Student: The target is a translation elongation factor-like protein from the Terrabacteria group, possibly a single domain of it: MTEFQVQGIKVGNVEEFRWRFMDALIRLDMSLRVGDKVQIVGPDTDFRQTIRQIRVYHEKVKRGKPGQRVWVPVEEHVRPGDAVVVISRPEEGPRQRLGSA

The starting nanobody, numbered sequentially along its chain, is: QVQLAESGGGLVQAGGSLRLSCAASGRSDSIGFIGWFRQAPGKERDFVAGIKLRGGRQYYADSVKGRFTITRDNYKNTLYLQMDSLKPEDTAVYYCKGMDFDEDGLDFDDVWGQGTLVTVSS

Predicted starting complex, target first:
Amino acid sequence: MTEFQVQGIKVGNVEEFRWRFMDALIRLDMSLRVGDKVQIVGPDTDFRQTIRQIRVYHEKVKRGKPGQRVWVPVEEHVRPGDAVVVISRPEEGPRQRLGSA
Amino acid sequence: QVQLAESGGGLVQAGGSLRLSCAASGRSDSIGFIGWFRQAPGKERDFVAGIKLRGGRQYYADSVKGRFTITRDNYKNTLYLQMDSLKPEDTAVYYCKGMDFDEDGLDFDDVWGQGTLVTVSS
Repeated sequence: MTEFQVQGIKVGNVEEFRWRFMDALIRLDMSLRVGDKVQIVGPDTDFRQTIRQIRVYHEKVKRGKPGQRVWVPVEEHVRPGDAVVVISRPEEGPRQRLGSA
Repeated sequence: QVQLAESGGGLVQAGGSLRLSCAASGRSDSIGFIGWFRQAPGKERDFVAGIKLRGGRQYYADSVKGRFTITRDNYKNTLYLQMDSLKPEDTAVYYCKGMDFDEDGLDFDDVWGQGTLVTVSS
């Protein structure tokens, strides 16, 4: 058995995928941010991408919060239940360094 | 600013075959996914088949698995949809649509070509 090691923080699971928009509805248990590099992984899914857009309902946001369901464009087909794992997070400027800078 | 052009539609008898083309032109170096969609009269556009250009992984709607096949001409930057064992319910206007993940991801999502009509007679 080849074991794929996931060394990030799982932030949520895919609930739905839409072919027309190539996007996934993700239920978040932890924050997801624009700029995060994630791995999306499941029985038939294993790929990495950078998060370039997050929508809550109709609005683009820079951060999805715990408890939210967010739409995120995805580079490959994903399935309900697939895990979303943040594997790296770049510094997003002064606010993230020490709050307001 | 990717441009996609569909061609190859026509009239065919049930059980027959047809090959659609999707030619990419212009500034298409950032397209990550190309999908075929179809719209029958009075219905919404439905996904038919698609391919992730990096890696070549292919996807098919259940209604066309085993009958439709995506093929690729790397020299012509052209994607083909081979449609075999056609049925009257495959009658629709077929559209090719690309996804560019380097931008907002939504700027060209609703930009469709004029489509190519496929009519399958019984």

Where does it sit?

Tutor: The site includes the target's stretch from Trp19 to Asp23, another from Trp71 to His77, and nearby Arg52, Gln53, Arg55 and Lys60. All structures and binding effects here come from computation, not experiment. Each design is compared with the baseline, the best so far.

Student: What happens with Lys52 to Ala, in the binder's CDR2?

Tutor: It is predicted to be harmless. The lysine's salt bridge to target Glu76 disappears and the nanobody adopts a different pose, so that bridge seems dispensable here. With no gain, the baseline stays.

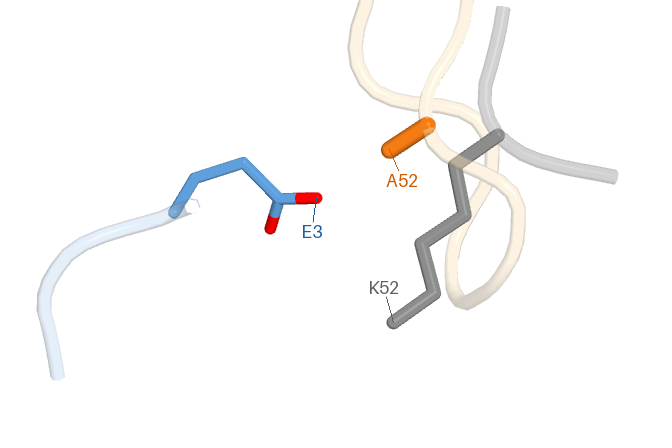
Lys52 to Ala near target Glu3, with the old side chain gray, the new one orange and target residues blue. Each close-up shows one of several predicted models, with close polar atoms joined by dashes; only those that persist from model to model count as bonds in the text.

Student: And Arg54 to Lys and Tyr59 to Leu in CDR2, with Leu106 to Ile in CDR3?

Tutor: The trio is expected to hurt. In the baseline, Tyr59 rests against target Trp19 and His77, Leu106 grazes target Gln53, and Arg54 has no lasting contact. The variant has no reliable placement, and the blame cannot yet be assigned.

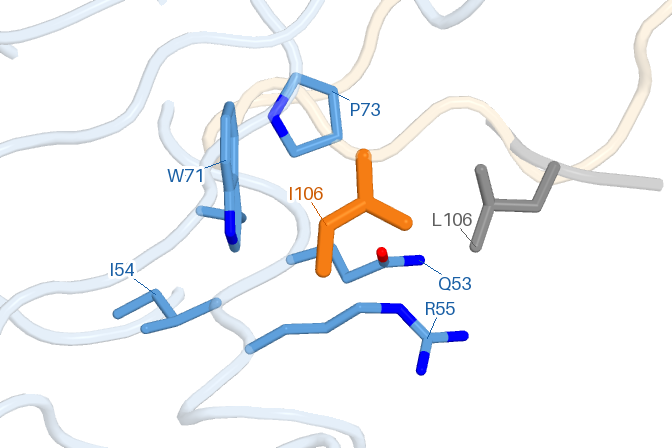
Leu106 to Ile near target Gln53, Arg55, Trp71 and Pro73.

Student: Tyr59 to Leu alone?

Tutor: That is predicted to be harmful, again leaving the pose uncertain. Leucine probably cannot replace the flat ring that lies against target Trp19 and His77.

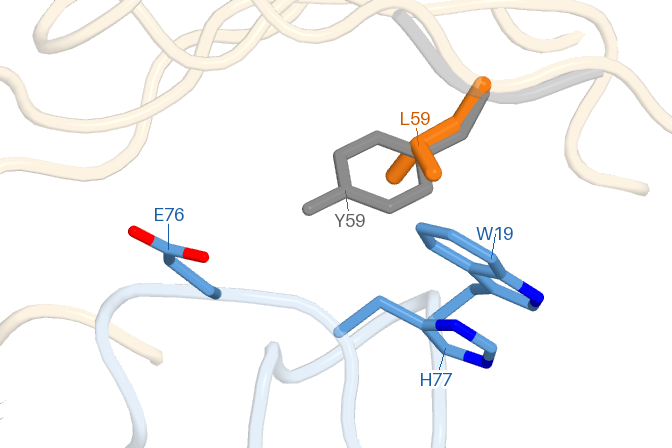
Tyr59 to Leu beside target Trp19, Glu76 and His77.

Student: What about Phe101 to Val, in CDR3?

Tutor: It is predicted to destabilize the complex. Phe101 nestles against target Met22, Val74 and Glu75, and its backbone hydrogen-bonds to target Arg52. Valine yields no dependable pose, perhaps because it is too short to span that patch.

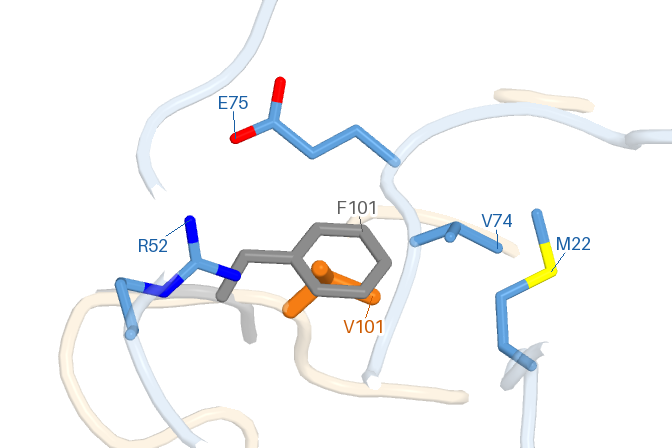
Phe101 to Val among target Met22, Arg52, Val74 and Glu75.

Student: Phe33 to Lys in CDR1, plus Leu106 to Ile?

Tutor: This pair is expected to hurt, and no clear pose emerges. Phe33 covers target Trp19 and Met22, a greasy surface ill suited to a charge. That makes lysine the likelier cause, though it is not isolated.

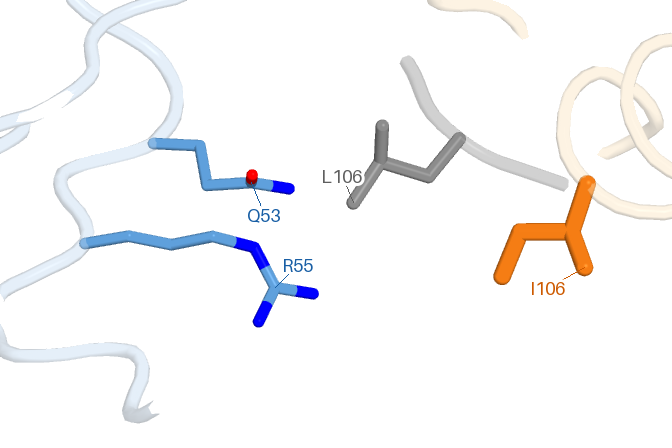
Leu106 to Ile near target Gln53 and Arg55.

Student: Leu106 to Ile with Phe108 to Trp, both in CDR3?

Tutor: Together they are predicted to be helpful, and both enter the baseline. The contacts don't explain why: position 106 loses its faint touch on target Gln53, and neither ring at 108 holds a consistent contact in these models.

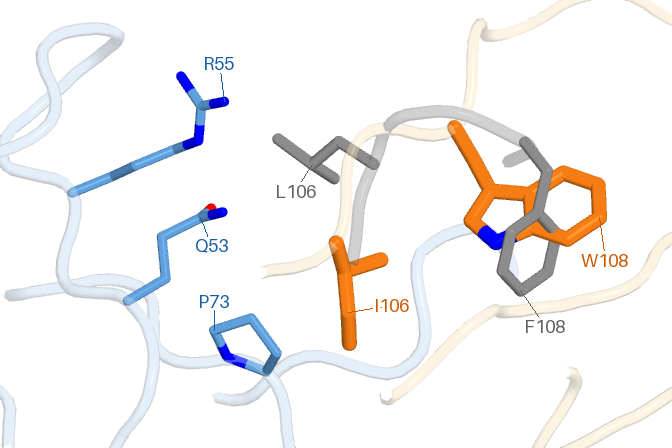
Phe108 to Trp and Leu106 to Ile near target Gln53, Arg55 and Pro73.

Student: How does Phe101 to Val fare on this baseline?

Tutor: It is predicted to be very harmful. The ring still lies against target Met22, Val74 and Glu75, and without it the pose is unresolved. Two backgrounds now suggest that a small hydrophobic residue is not enough.

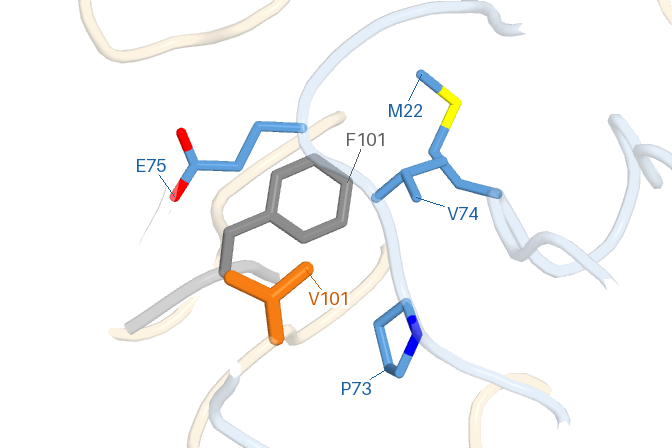
Phe101 to Val among target Met22, Pro73, Val74 and Glu75.

Student: Glu103 to Asp in CDR3, with Ile106 back to Leu?

Tutor: The combination is predicted to destabilize the complex. Neither baseline residue keeps hold of the target, and the variant cannot be placed reliably, so contacts offer no explanation.

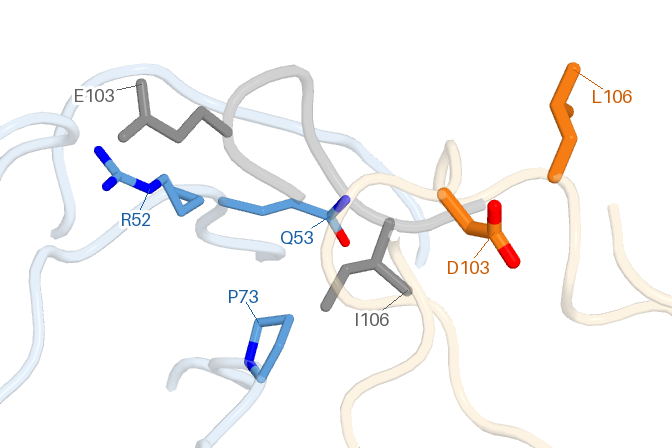
Ile106 to Leu and Glu103 to Asp near target Arg52, Gln53 and Pro73.

Student: Arg57 to Lys, in CDR2?

Tutor: This is expected to help, and it is carried forward. Both residues form a salt bridge with target Glu76, while binder Trp108 gains a hydrogen bond to target Asp23. The benefit may therefore come from a subtle reseating of the nanobody.

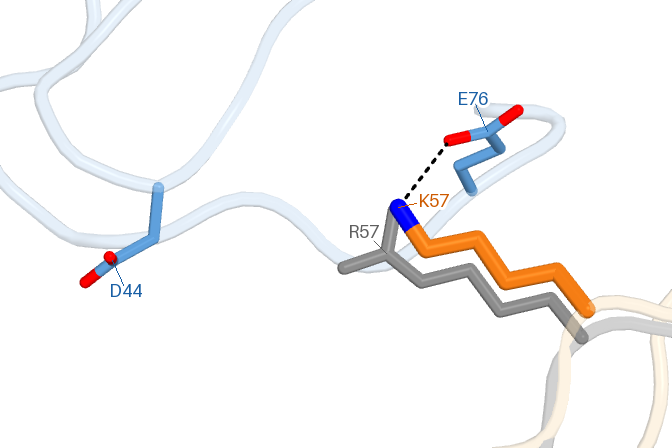
Arg57 to Lys with target Asp44 and Glu76.

Student: What of Met99 to Phe, Phe101 to Tyr and Asp107 to Glu, all in CDR3?

Tutor: The set is predicted to stabilize the complex and becomes the baseline. Where Met99 touched only target Met22, Phe99 also reaches Arg20 and Phe21. Tyr101 trades contacts with target Met22 and Arg52 for packing and a backbone hydrogen bond at Val74, still touching Glu75. The longer Glu107 gains a salt bridge to target Lys60, although binder Lys97 loses its hydrogen bond to target Arg20. No single mutation can take the credit.

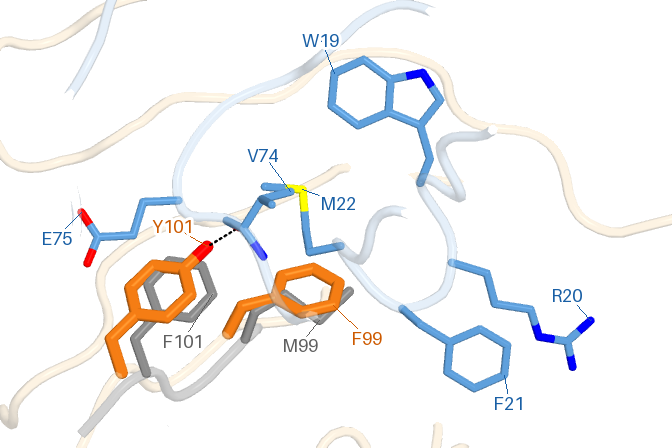
Phe101 to Tyr and Met99 to Phe against target Trp19 to Met22, Val74 and Glu75.

Student: Glu103 to Asp by itself?

Tutor: It is predicted to be harmless, with no gain, so it is left out. Its glancing contact shifts from target Arg52 to Gln53. Binder Asp104 replaces Glu107 as the partner of target Lys60, and binder Ile106 lets go of target Gln53 and Pro73.

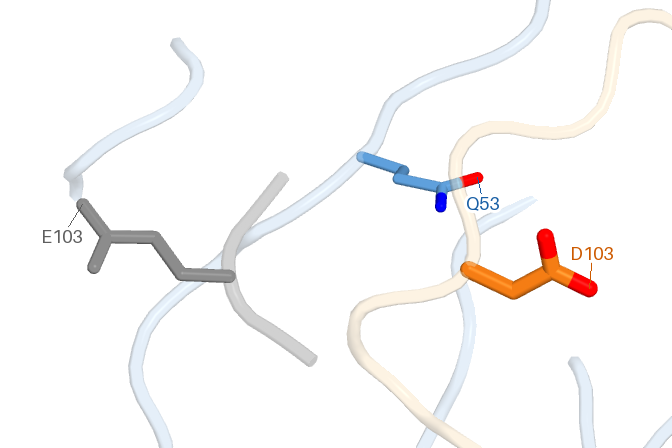
Glu103 to Asp near target Gln53.

Student: Gly55 to Ser in CDR2, with Asp110 to Asn in CDR3?

Tutor: These are expected to hurt. Position 55 has no stable contact either way, but neutral Asn110 loses the salt bridge to target Arg20, a plausible cause. Binder Tyr101 also leaves target Val74, and new contacts with target Phe21, Met22 and Lys60 apparently don't compensate.

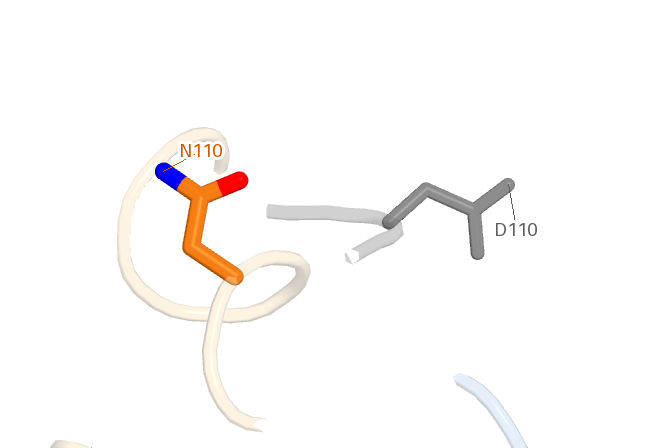
Asp110 to Asn, with no target residue close enough to draw.

Student: Phe99 to Leu and Tyr101 to Asp?

Tutor: That design is predicted to destabilize the complex severely, with no trustworthy pose. It removes the rings covering target Arg20 to Met22 and Val74 to Glu75. Aspartate would also bring a negative charge near Glu75, which may add to the damage.

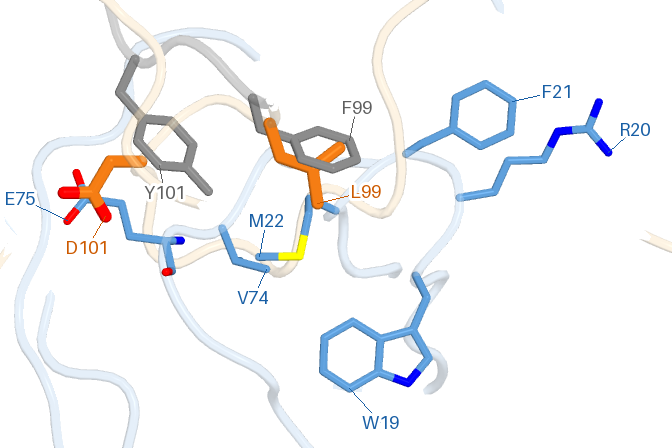
Phe99 to Leu and Tyr101 to Asp against target Trp19 to Met22, Val74 and Glu75.

Student: Tyr101 back to Phe, with Glu103 to Asp?

Tutor: The pair is predicted to be helpful, and both are kept. Phe101 gives up the hydrogen bond to target Val74 but regains Met22, while Asp103 only brushes target Gln53. Binder Tyr59 gains a hydrogen bond to target Glu76, and Ile106 leaves target Pro73. Since Asp103 alone made no difference, phenylalanine's nonpolar fit probably drives the gain.

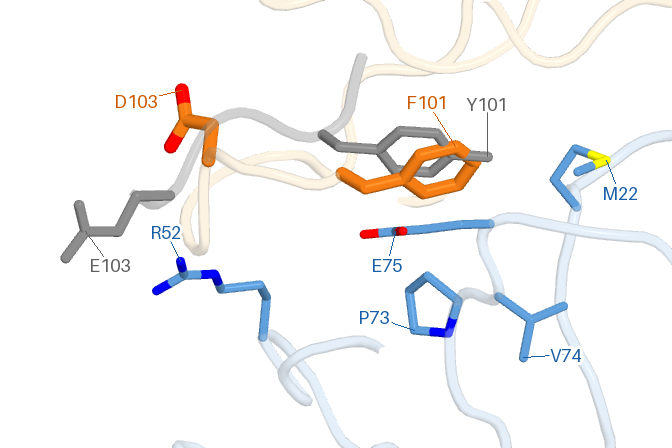
Tyr101 to Phe and Glu103 to Asp near target Met22, Arg52, Val74 and Glu75.

Student: Gly32 to Arg in CDR1, with Asp109 to Phe in CDR3?

Tutor: They are expected to hurt badly. Arg32 makes a salt bridge to target Glu75 where glycine made no regular contact, and Phe109 loses aspartate's light touch on target Phe21. That hardly explains such a drop; perhaps the loop needs glycine's flexibility.

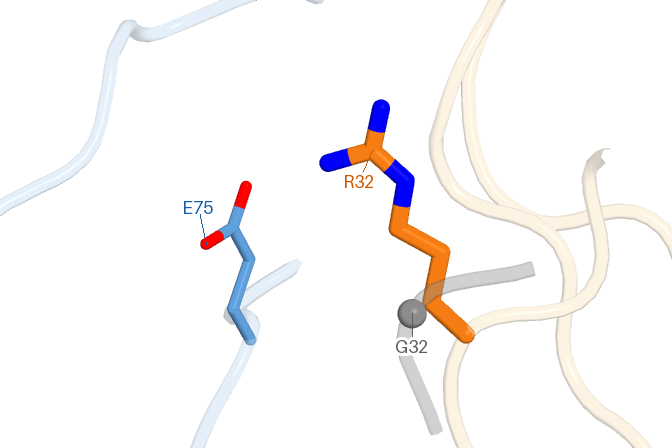
Gly32 to Arg beside target Glu75.

Student: Gly32 to Arg, Lys52 to Ala and Phe101 to Tyr?

Tutor: This is predicted to be very harmful. Arg32 pairs with target Glu75 but approaches the positive target Arg52. Binder positions 52 and 57 both lose their salt bridges to target Glu76, and Tyr101 moves from target Met22, Val74 and Glu75 onto Arg52. Those losses seem to outweigh several new backbone hydrogen bonds.

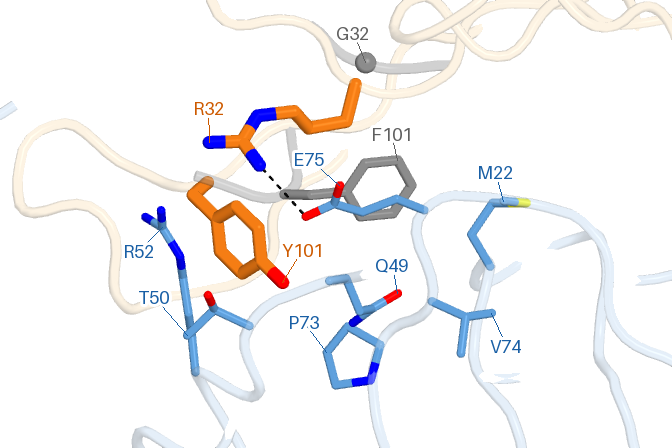
Phe101 to Tyr and Gly32 to Arg near target Met22, Arg52, Val74 and Glu75.

Student: Gly32 to Arg with Asp110 to Asn?

Tutor: It is predicted to destabilize the complex. Arg32 again bridges to target Glu75 while sitting near target Arg52, and Asn110 again forfeits the bridge to target Arg20. Either could be responsible.

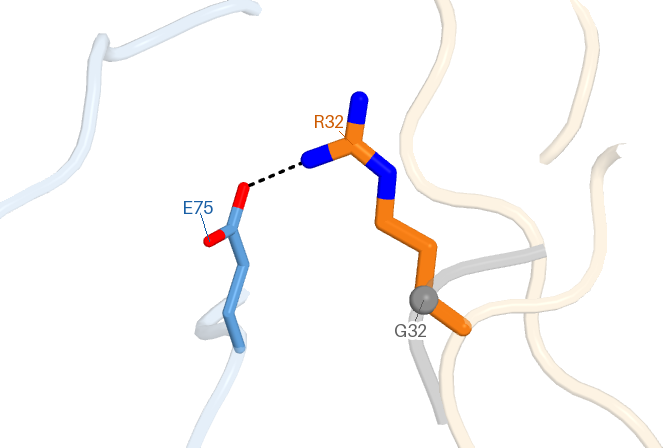
Gly32 to Arg next to target Glu75.

Student: Which design is best overall?

Tutor: The one combining Arg57 to Lys, Met99 to Phe, Glu103 to Asp, Leu106 to Ile, Asp107 to Glu and Phe108 to Trp. It is predicted to bind far better than the start, with a confidently modelled interface: QVQLAESGGGLVQAGGSLRLSCAASGRSDSIGFIGWFRQAPGKERDFVAGIKLRGGKQYYADSVKGRFTITRDNYKNTLYLQMDSLKPEDTAVYYCKGFDFDDDGIEWDDVWGQGTLVTVSS

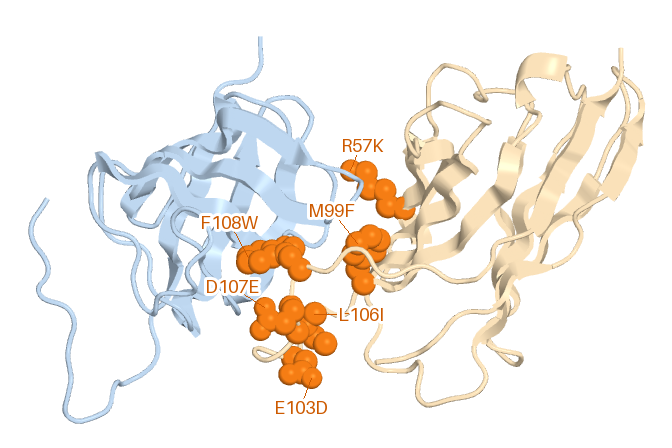
The final complex, with the target pale blue, the binder pale orange and mutated side chains as orange spheres.

Student: So what does this target want from a binder?

Tutor: The predictions favor an aromatic core. Binder Phe33, Phe37, Phe47 and Tyr59 surround target Trp19, Phe99 covers target Arg20 to Met22, and Phe101 spans target Met22, Val74 and Glu75. In the final model, Trp108 also lies across target Phe21, Gln53, Arg55 and Trp71 to Pro73, and hydrogen-bonds to Asp23.

Around that core, they favor an acid at binder position 110 for target Arg20, and lysine at 57 for target Glu76. The neighboring bridge from binder Lys52 seems dispensable, at least in the starting design.

They disfavor swapping the rings at 59 or 101 for smaller aliphatic residues. Charges at 33 or 101, asparagine at 110 and arginine at 32 also look worth avoiding, though each appears only alongside other mutations. A new salt bridge does not guarantee better predicted binding.